# A Minibinder for Helicobacter Restriction Endonuclease Subunit S

The surface covered on restriction endonuclease subunit S from Helicobacter sp. is mostly helical: a stripe of aliphatic side chains edged by charged ones, with a loop tryptophan and nearby strands at one end. A 90-residue minibinder lays two helices along it.

Target sequence: MLDSLPTPPKQGWDTIKLGEIGKICMCKRIMKHETNESGGIPFYKIGTFGGKADSYISQDLYENYKAKYPYPKQGQILISAAGTLGKSIIFNGEDSYFQDSNIVWIDNNQNKALDRFLYLLYTNVIDWRRAGTKGGIIERLYNNNIKAIKIPLPSLEAQEKIISVVEKIESTISLLESHLSQLDSKKSRILQDFL

Starting binder: SEEEEKEEREFWEELEKLAEEYVKLKQKIVKAAKELEKNPKDKKIRKRVTPELKEYLEEMKKLREKVLKLIKEIPERRLRNYEERERRKR

In silico complex, binder last:
């Protein structure tokens, strides 16, 4: 049973700019001569972000740059600043590296906004091509565009309640799709077994 | 403002209503799943329950869209109001 929602939180929704949540960060720039086509740490560019890497960097370079320069923490959200603007991926902590300026994140300490709540806003609410502009449509997110995006921000407790509802629904959909896919596959396989 | 407080109460009331719909639909799903679990080789039960689960999946997807629409509406309204106030300040 979904735990019942308590009475509405008394604290209202504040409007803040994304720049107030944290600094916009990116990985250290990787030069072409520092990359390989195979072997090593996956290096994601805008065209491979969220998919299969076709470029790699050495373990030594990865460890050196990770130690010296900004690097995302597990749970933080990587954002595509070009191509499919605002494409968002929760960083899972696997060894990987990301193209500077084209893939960015907000260094969120979670004091004001939970990363999972930001993910909901990034993927369902923000119109990335317009939100940080004065009304025009943009094809690239610069840091100033991202900083200027205004979001509604309820209390942390309210954020958690919203996340709870959405994630339970998503989890149930995922489980049902998996079960139904298995039932369809077993039906198809059973038919083949009798032929 | 008092209007904003009313909007927030209506948001939470609607979210609570949608969460209750989720619970009821989840209970139907669990009941159907238990019937399959108790009768894993019964082809008649599988043929009856599979369409029910597909229907519940579509209902759950509709519920998802209602929740996402609700979550989106307050931010969009507040952003429009904020931008209008900033234009007037010029």
């Amino acid at each position: 049973m979904l735990d019942s929602l308590p009475t509405p939180p008394k604290q209202g929704w504040d409007t803040i700019k994304l720049g107030e949540i944290g600094k916009i960060c990116m990985c250290k720039r990787i030069m072409k001569h520092e990359t390989n086509e195979s072997g090593g740490i996956p290096f994601y560019k805008i065209g491979t972000f969220g998919g299969k890497a076709d470029s790699y960097i050495s373990q030594d370079l990865y460890e050196n740059y990770k130690a010296k320069y900004p690097y995302p923490k597990q749970g933080q959200i990587l954002i595509s600043a070009a191509g499919t603007l605002g494409k968002s991926i929760i960083f899972n902590g696997e060894d990987s590296y990301f193209q500077d300026s084209n893939i960015v994140w907000i260094d969120n300490n979670q004091n004001k906004a939970l990363d999972r709540f930001l993910y909901l806003l990034y993927t369902n609410v923000i119109d990335w091509r317009r939100a940080g502009t004065k009304g025009g449509i943009i094809e690239r997110l610069y840091n100033n565009n991202i900083k200027a995006i205004k979001i509604p921000l309820p209390s942390l407790e309210a954020q958690e309640k919203i996340i709870s509802v959405v994630e339970k629904i998503e989890s149930t959909i995922s489980l049902l799709e998996s079960h139904l896919s298995q039932l369809d596959s077993k039906k198809s396989r059973i038919l083949q077994d009798f032929l | 403002s008092e209007e904003e407080e009313k909007e927030e109460r209506e948001f939470w009331e609607e979210l609570e209503k949608l969460a209750e719909e989720y619970v009821k639909l989840k209970q139907k799903i669990v009941k159907a799943a238990k019937e399959l679990e108790k009768n894993p080789k019964d082809k008649k039960i599988r043929k009856r329950v599979t369409p029910e689960l597909k229907e519940y999946l579509e209902e759950m997807k509709k519920l998802r869209e209602k929740v996402l629409k609700l979550i989106k509406e307050i931010p969009e309204r507040r952003l429009r109001n904020y931008e209008e106030r900033e234009r007037r300040k010029r």

The target's stripe runs from I162 through V165, I169, I173 and L176 to L180, bordered by the acidic E170, E177 and D184. Each step makes substitutions in the template, the best design so far. The structures and binding effects are computed rather than measured, and may be mistaken.

## Step 1: K26R

In this binder, K26R is predicted to leave binding much as it is. The helix 1 lysine grazes target T172, whereas arginine hydrogen-bonds to the backbone of target F194. The new bond brings no evident benefit, and lysine stays.

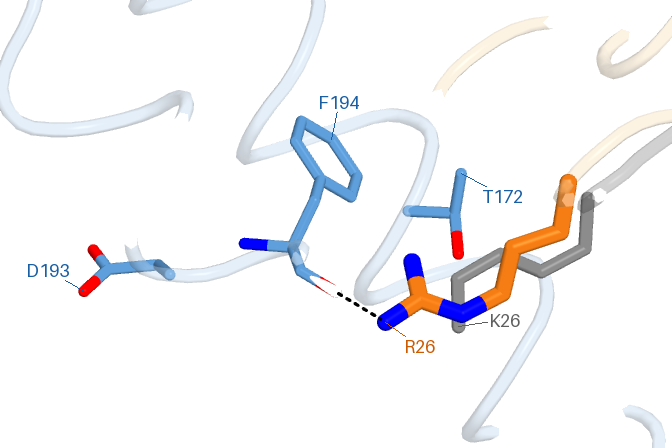
K26R with target T172, D193 and F194; close-ups show the old side chain gray, the new one orange and target residues blue. Each close-up shows one of several predicted models, with close polar atoms joined by dashes; the text follows the consensus of the predictions, so the two can differ.

## Step 2: Y82L

Variant Y82L gives near parity in predicted affinity. Leucine, like tyrosine, rests against target K150 from helix 2, and binder E86 gains a salt bridge to that lysine. The ring appears dispensable, but the template is unchanged.

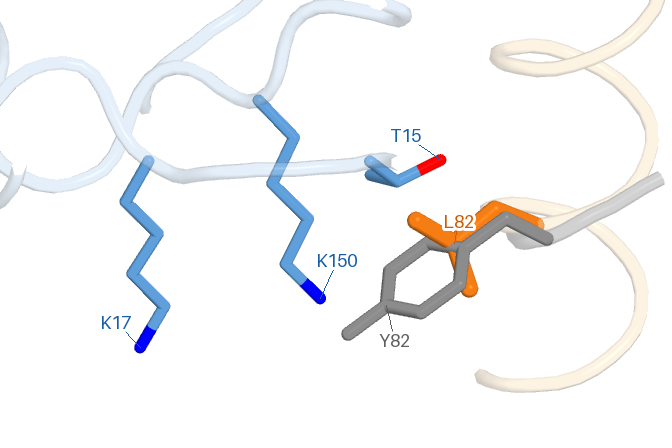
Y82L with target T15, K17 and K150.

## Step 3: K43W

For K43W, computed affinity stays about level with the template. This lysine, early in helix 2, only brushes target F194, and the larger tryptophan finds no lasting partner. It is not retained.

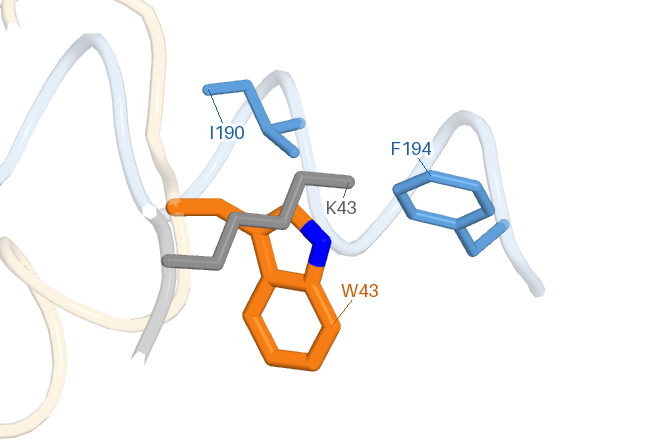
K43W with target I190 and F194.

## Step 4: L53A

Consider L53A: modelled affinity is neither clearly raised nor lowered. Leucine on helix 2 touches target L176 and L180, while alanine reaches only L180. A new hydrogen bond from binder E37 to target Q192 may offset the loss. Leucine remains.

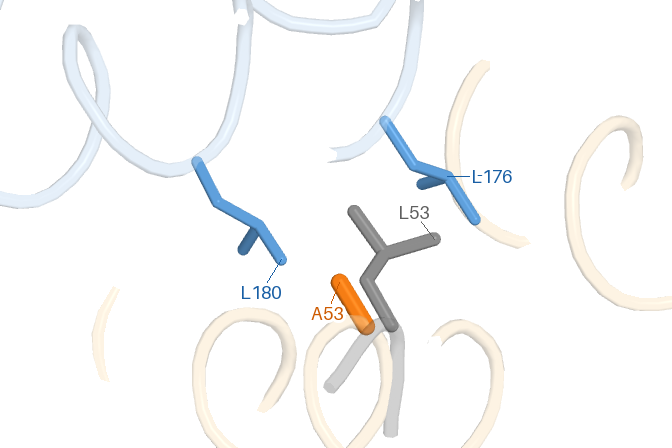
L53A with target L176 and L180.

## Step 5: K43F

In the K43F variant, the binder's predicted hold is essentially unchanged. Phenylalanine, like tryptophan, loses the slight contact with target F194, suggesting that this position offers aromatic rings little to grip. The template stands.

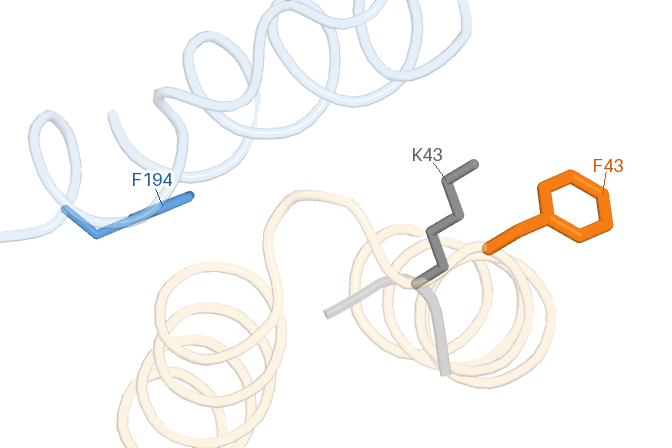
K43F with target F194.

## Step 6: V23L

When V23L enters the binder, expected affinity roughly holds. Neither side chain at this helix 1 position steadily engages the target, so the extra carbon presumably adds nothing to the interface. Valine stays.

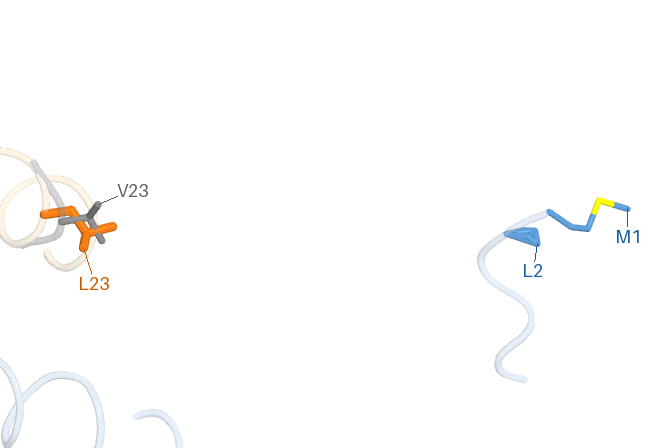
V23L with target M1 and L2.

## Step 7: M60A

In this binder, M60A hardly alters predicted binding. Methionine on helix 2 spans target I169, T172 and I173, and alanine keeps only I173. The contacts do not explain why this central loss is tolerated. The template keeps methionine.

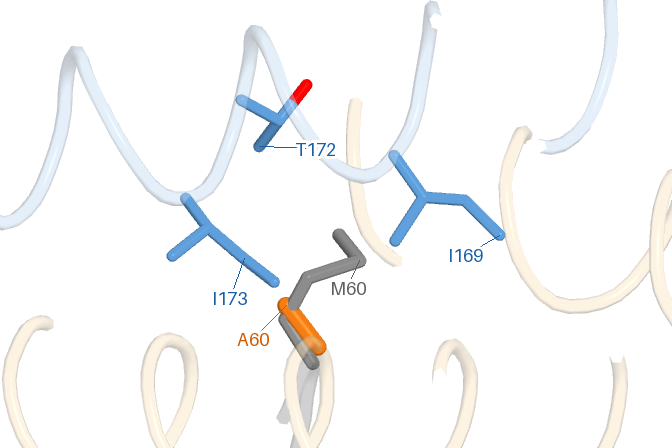
M60A with target I169, T172 and I173.

## Step 8: K54R/R64H/R78M/E83D

Variant K54R/R64H/R78M/E83D yields a gain in predicted affinity and becomes the template. All four substitutions lie on helix 2. R54 preserves lysine's contact with target L180 and its salt bridge to D184. H64 still meets target I169 and I173, but exchanges arginine's salt bridge with E170 for a hydrogen bond and close packing.

Binder R78 only skims target W13, whereas M78 settles against both W13 and P152, ring surfaces that suit a flexible, nonpolar side chain. Neither acid at binder position 83 makes a stable contact here. Better packing at 64 and 78 plausibly explains the gain, but no substitution is tested alone.

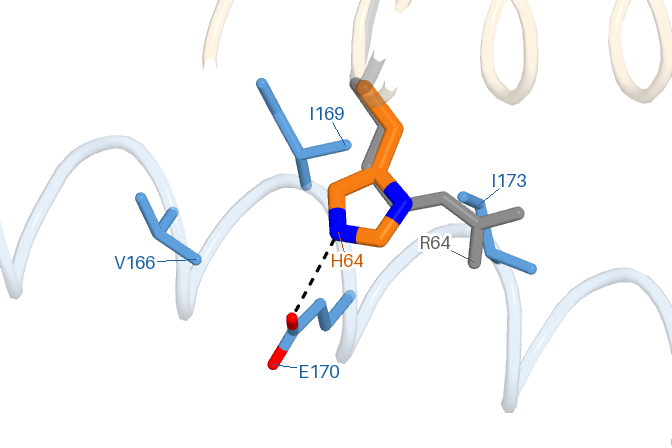
R64H with target V166, I169, E170 and I173.

## Step 9: F11L

For F11L, predicted affinity falls relative to the new template. Phenylalanine on helix 1 bridges target W13 and I162, but leucine reaches only W13. The ring's breadth probably helps tie the target's loop to its helical stripe. New contacts from binder W12 to target P8 and binder K72 to target V125 do not compensate, and phenylalanine stays.

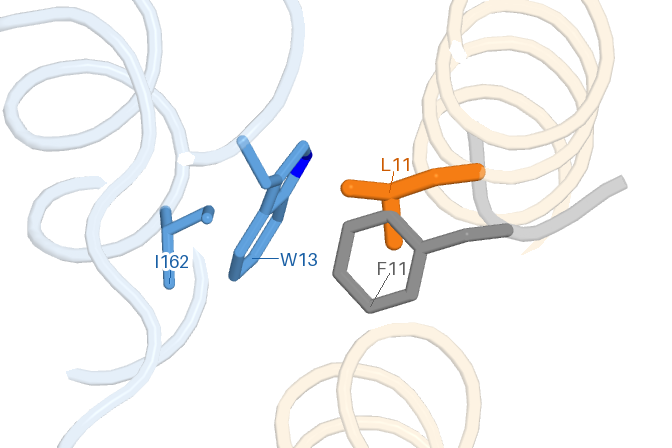
F11L with target W13 and I162.

## Step 10: E8I/L15F/E37A/V49A

Consider E8I/L15F/E37A/V49A: computed affinity moves little either way. On helix 1, I8 keeps glutamate's contacts with target G12 and W13, and F15 adds target K161 to leucine's I162 and V165. Binder A37 newly grazes target Q192 and L195, while position 49 remains uninvolved.

Elsewhere, binder L53 parts from target L180 and binder V67 from target V165, so gains and losses may cancel. The set is not adopted.

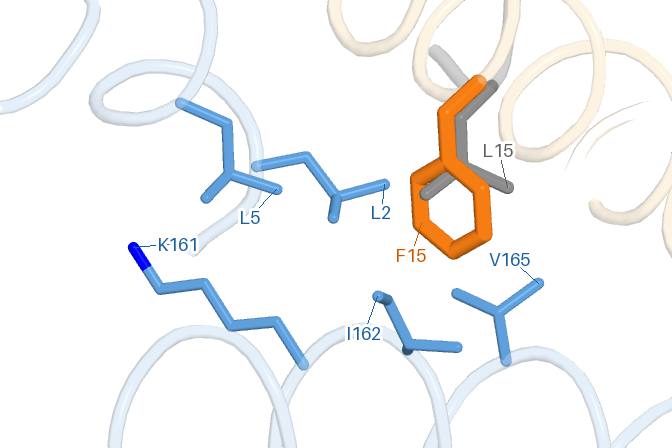
L15F with target L2, L5, K161, I162 and V165.

## Step 11: L57Y

In the L57Y variant, the modelled hold on the target is about the same. Leucine on helix 2 lies among target I173, L176, E177 and L180. Tyrosine gives up I173 and hydrogen-bonds to E177, which loses its salt bridge with binder K61. One polar interaction seems to replace another, and leucine is kept.

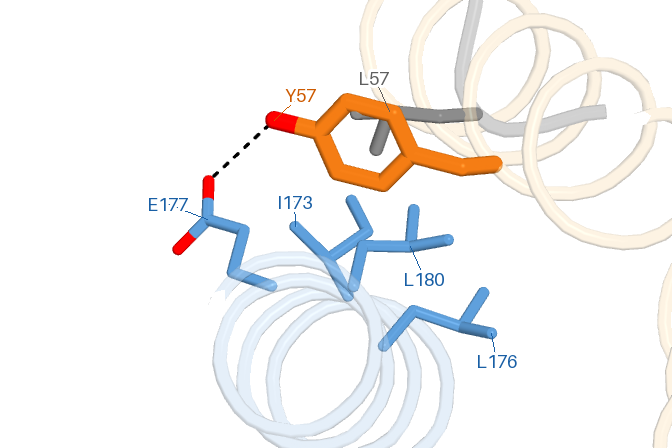
L57Y with target I173, L176, E177 and L180.

## Step 12: E8I/R48K/T50I/R77K

When E8I/R48K/T50I/R77K goes into the binder, predicted affinity holds roughly steady. I8 again lies against target G12 and W13. On helix 2, I50 makes firmer contact with target L183 than threonine does, while positions 48 and 77 stay unengaged. The added packing at the rim apparently matters little, and the template stands.

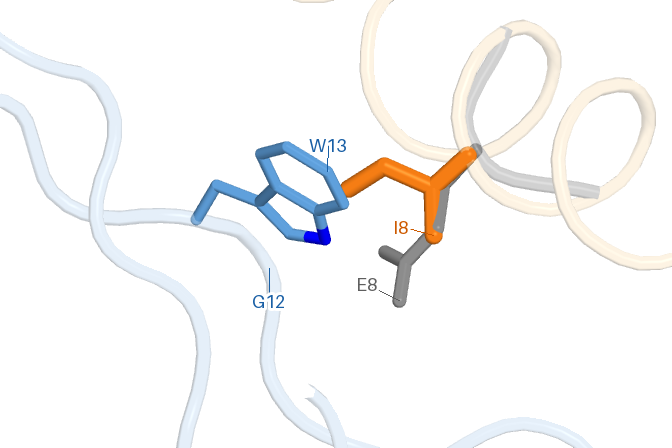
E8I with target G12 and W13.

## Step 13: F11L/K41E/I71Y/P75T

In this binder, F11L/K41E/I71Y/P75T reduces predicted binding. On helix 2, Y71 adds target F117, L121 and V125 to isoleucine's L120 and I162, and T75 keeps proline's contacts with target V125 and P152. Binder loop position 41 has no steady partner before or after.

Helix 1, however, loosens: L11 holds neither target W13 nor I162, binder E8 leaves W13, and binder L15 leaves target I162 and V165. F11L is unfavorable alone and probably contributes, though the bulky tyrosine may also displace this helix. Nothing carries forward.

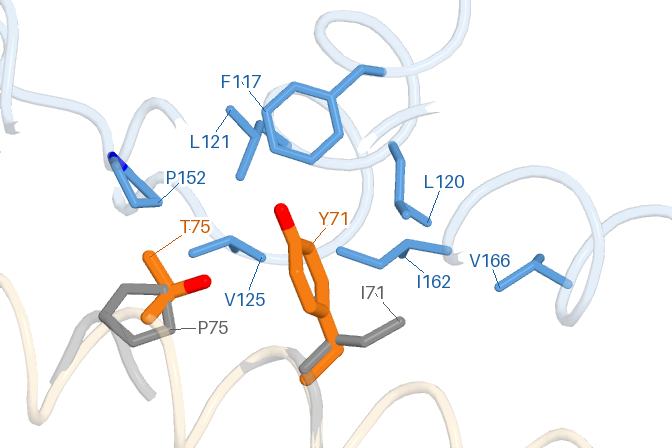
I71Y and P75T with target F117, L120, L121, V125, P152, I162 and V166.

## Step 14: K61D/L63D/V67R/I71Y

Variant K61D/L63D/V67R/I71Y brings a large loss of predicted affinity and is discarded. It cannot be placed reliably on the target, so only the old contacts guide interpretation.

Binder K61 pairs with target E177, which aspartate would likely repel. Binder L63 and V67 together cover target V165 and I169, where burying charges should be costly, and tyrosine adds bulk beside target L120 and I162. The individual effects cannot be separated.

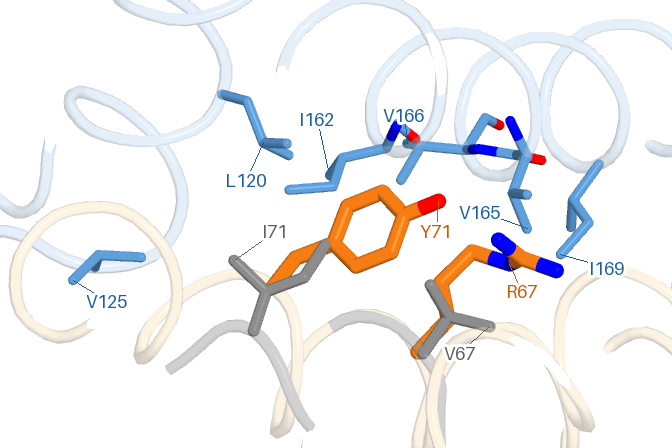
I71Y and V67R, laid onto the template's pose, with target L120, V125, I162, V165, V166 and I169.

## Step 15: K17A

For K17A, expected affinity stays close to the template's. Neither lysine nor alanine at this helix 1 position has a lasting target contact, which fits the result. Lysine remains.

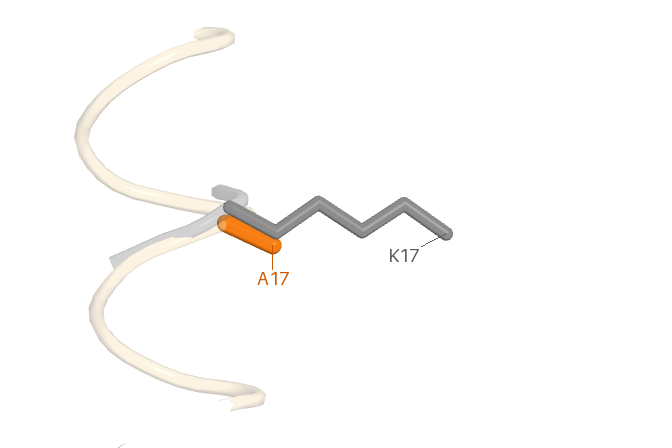
K17A, with no target residue near enough to draw.

## Step 16: L15G/K26E/R54A/K61L

Consider L15G/K26E/R54A/K61L: predicted affinity is sharply lowered, and no dependable bound arrangement emerges. Glycine removes the side chain that covers target I162 and V165, and may destabilize helix 1. R54A and K61L remove the partners of target D184 and E177, while K26E reverses a charge near target T172. Lost packing and lost charge pairing could both contribute. The template is retained.

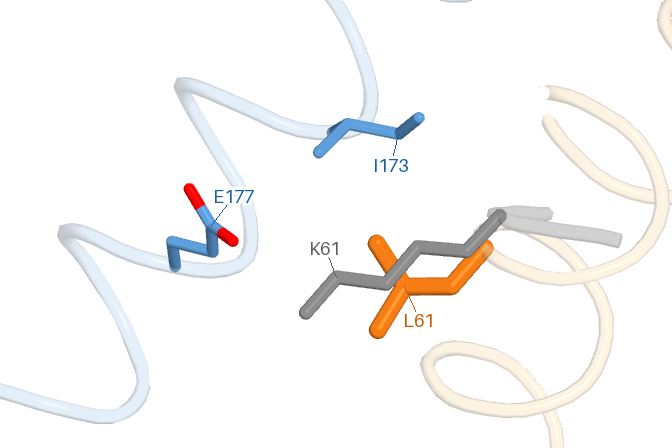
K61L, laid onto the template's pose, with target I173 and E177.

## Step 17: E8G

In the E8G variant, the binder's computed hold is little changed. Glycine gives up glutamate's contacts with target G12 and W13. Since isoleucine also appears here in two neutral variants, those contacts seem to contribute little. Glutamate stays.

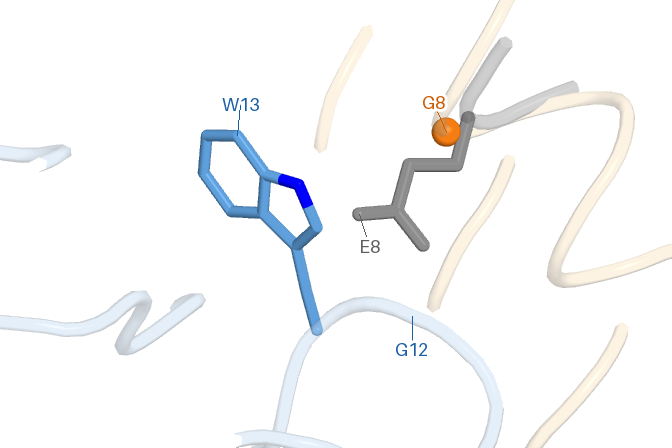
E8G with target G12 and W13.

## Step 18: P75N

When P75N is put into the binder, predicted affinity rises, and the variant becomes the template. Both proline and asparagine lie against target V125 and P152, so the contacts do not explain the gain. Asparagine restores a backbone amide hydrogen and relaxes proline's constraint, which might let this part of helix 2 seat more comfortably.

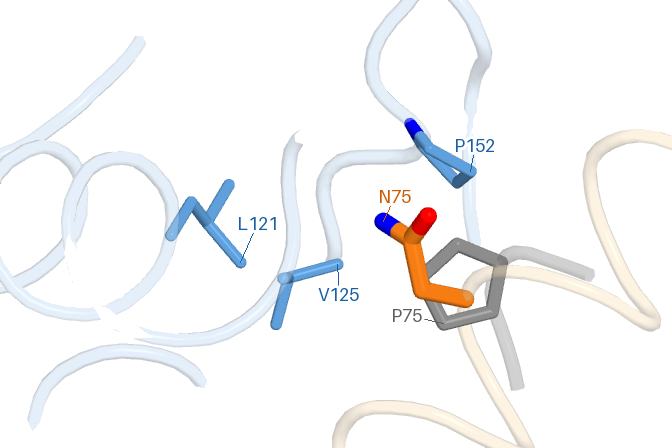
P75N with target L121, V125 and P152.

## The resulting design

The best design carries K54R/R64H/P75N/R78M/E83D and is predicted to bind far better than the start. In its confidently modelled interface, binder D83 also forms a salt bridge with target K150.

Final sequence: SEEEEKEEREFWEELEKLAEEYVKLKQKIVKAAKELEKNPKDKKIRKRVTPELREYLEEMKKLHEKVLKLIKEINERMLRNYDERERRKR

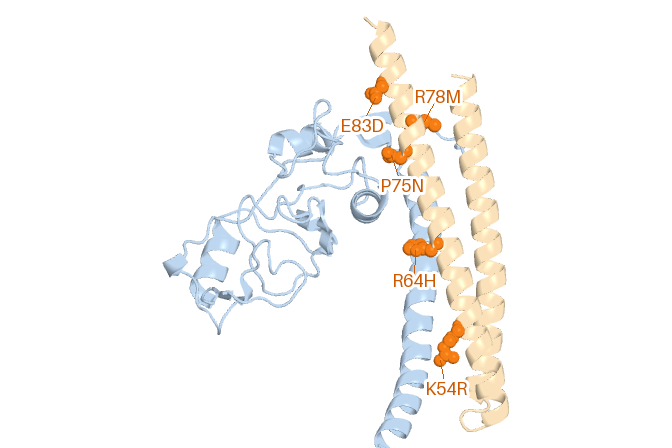
The final complex, with the target pale blue, the binder pale orange and side chains that differ from the start as orange spheres.

## What the target asks of a binder

The predictions favor nonpolar cover along the target's stripe. The clearest single preference is for aromatic F11 on the binder, spanning target W13 and I162. Binder W12, L15, Y22, L57, L63, V67 and I71 extend that cover, although their importance rests on modelled contacts or combined substitutions. Binder L53 and M60 each tolerate alanine.

Along the acidic border, the favored binder has basic side chains at 54 and 61, facing target D184 and E177, and histidine at 64 against E170. Near target P152, asparagine is preferred to proline at binder position 75, and methionine at 78 belongs to a favorable set.

Substitutions tried at binder positions 8, 17, 23 and 43 offer little. The predictions argue against shrinking F11 to leucine, and against combinations that put charges or glycine over the stripe while removing the basic residues beside it.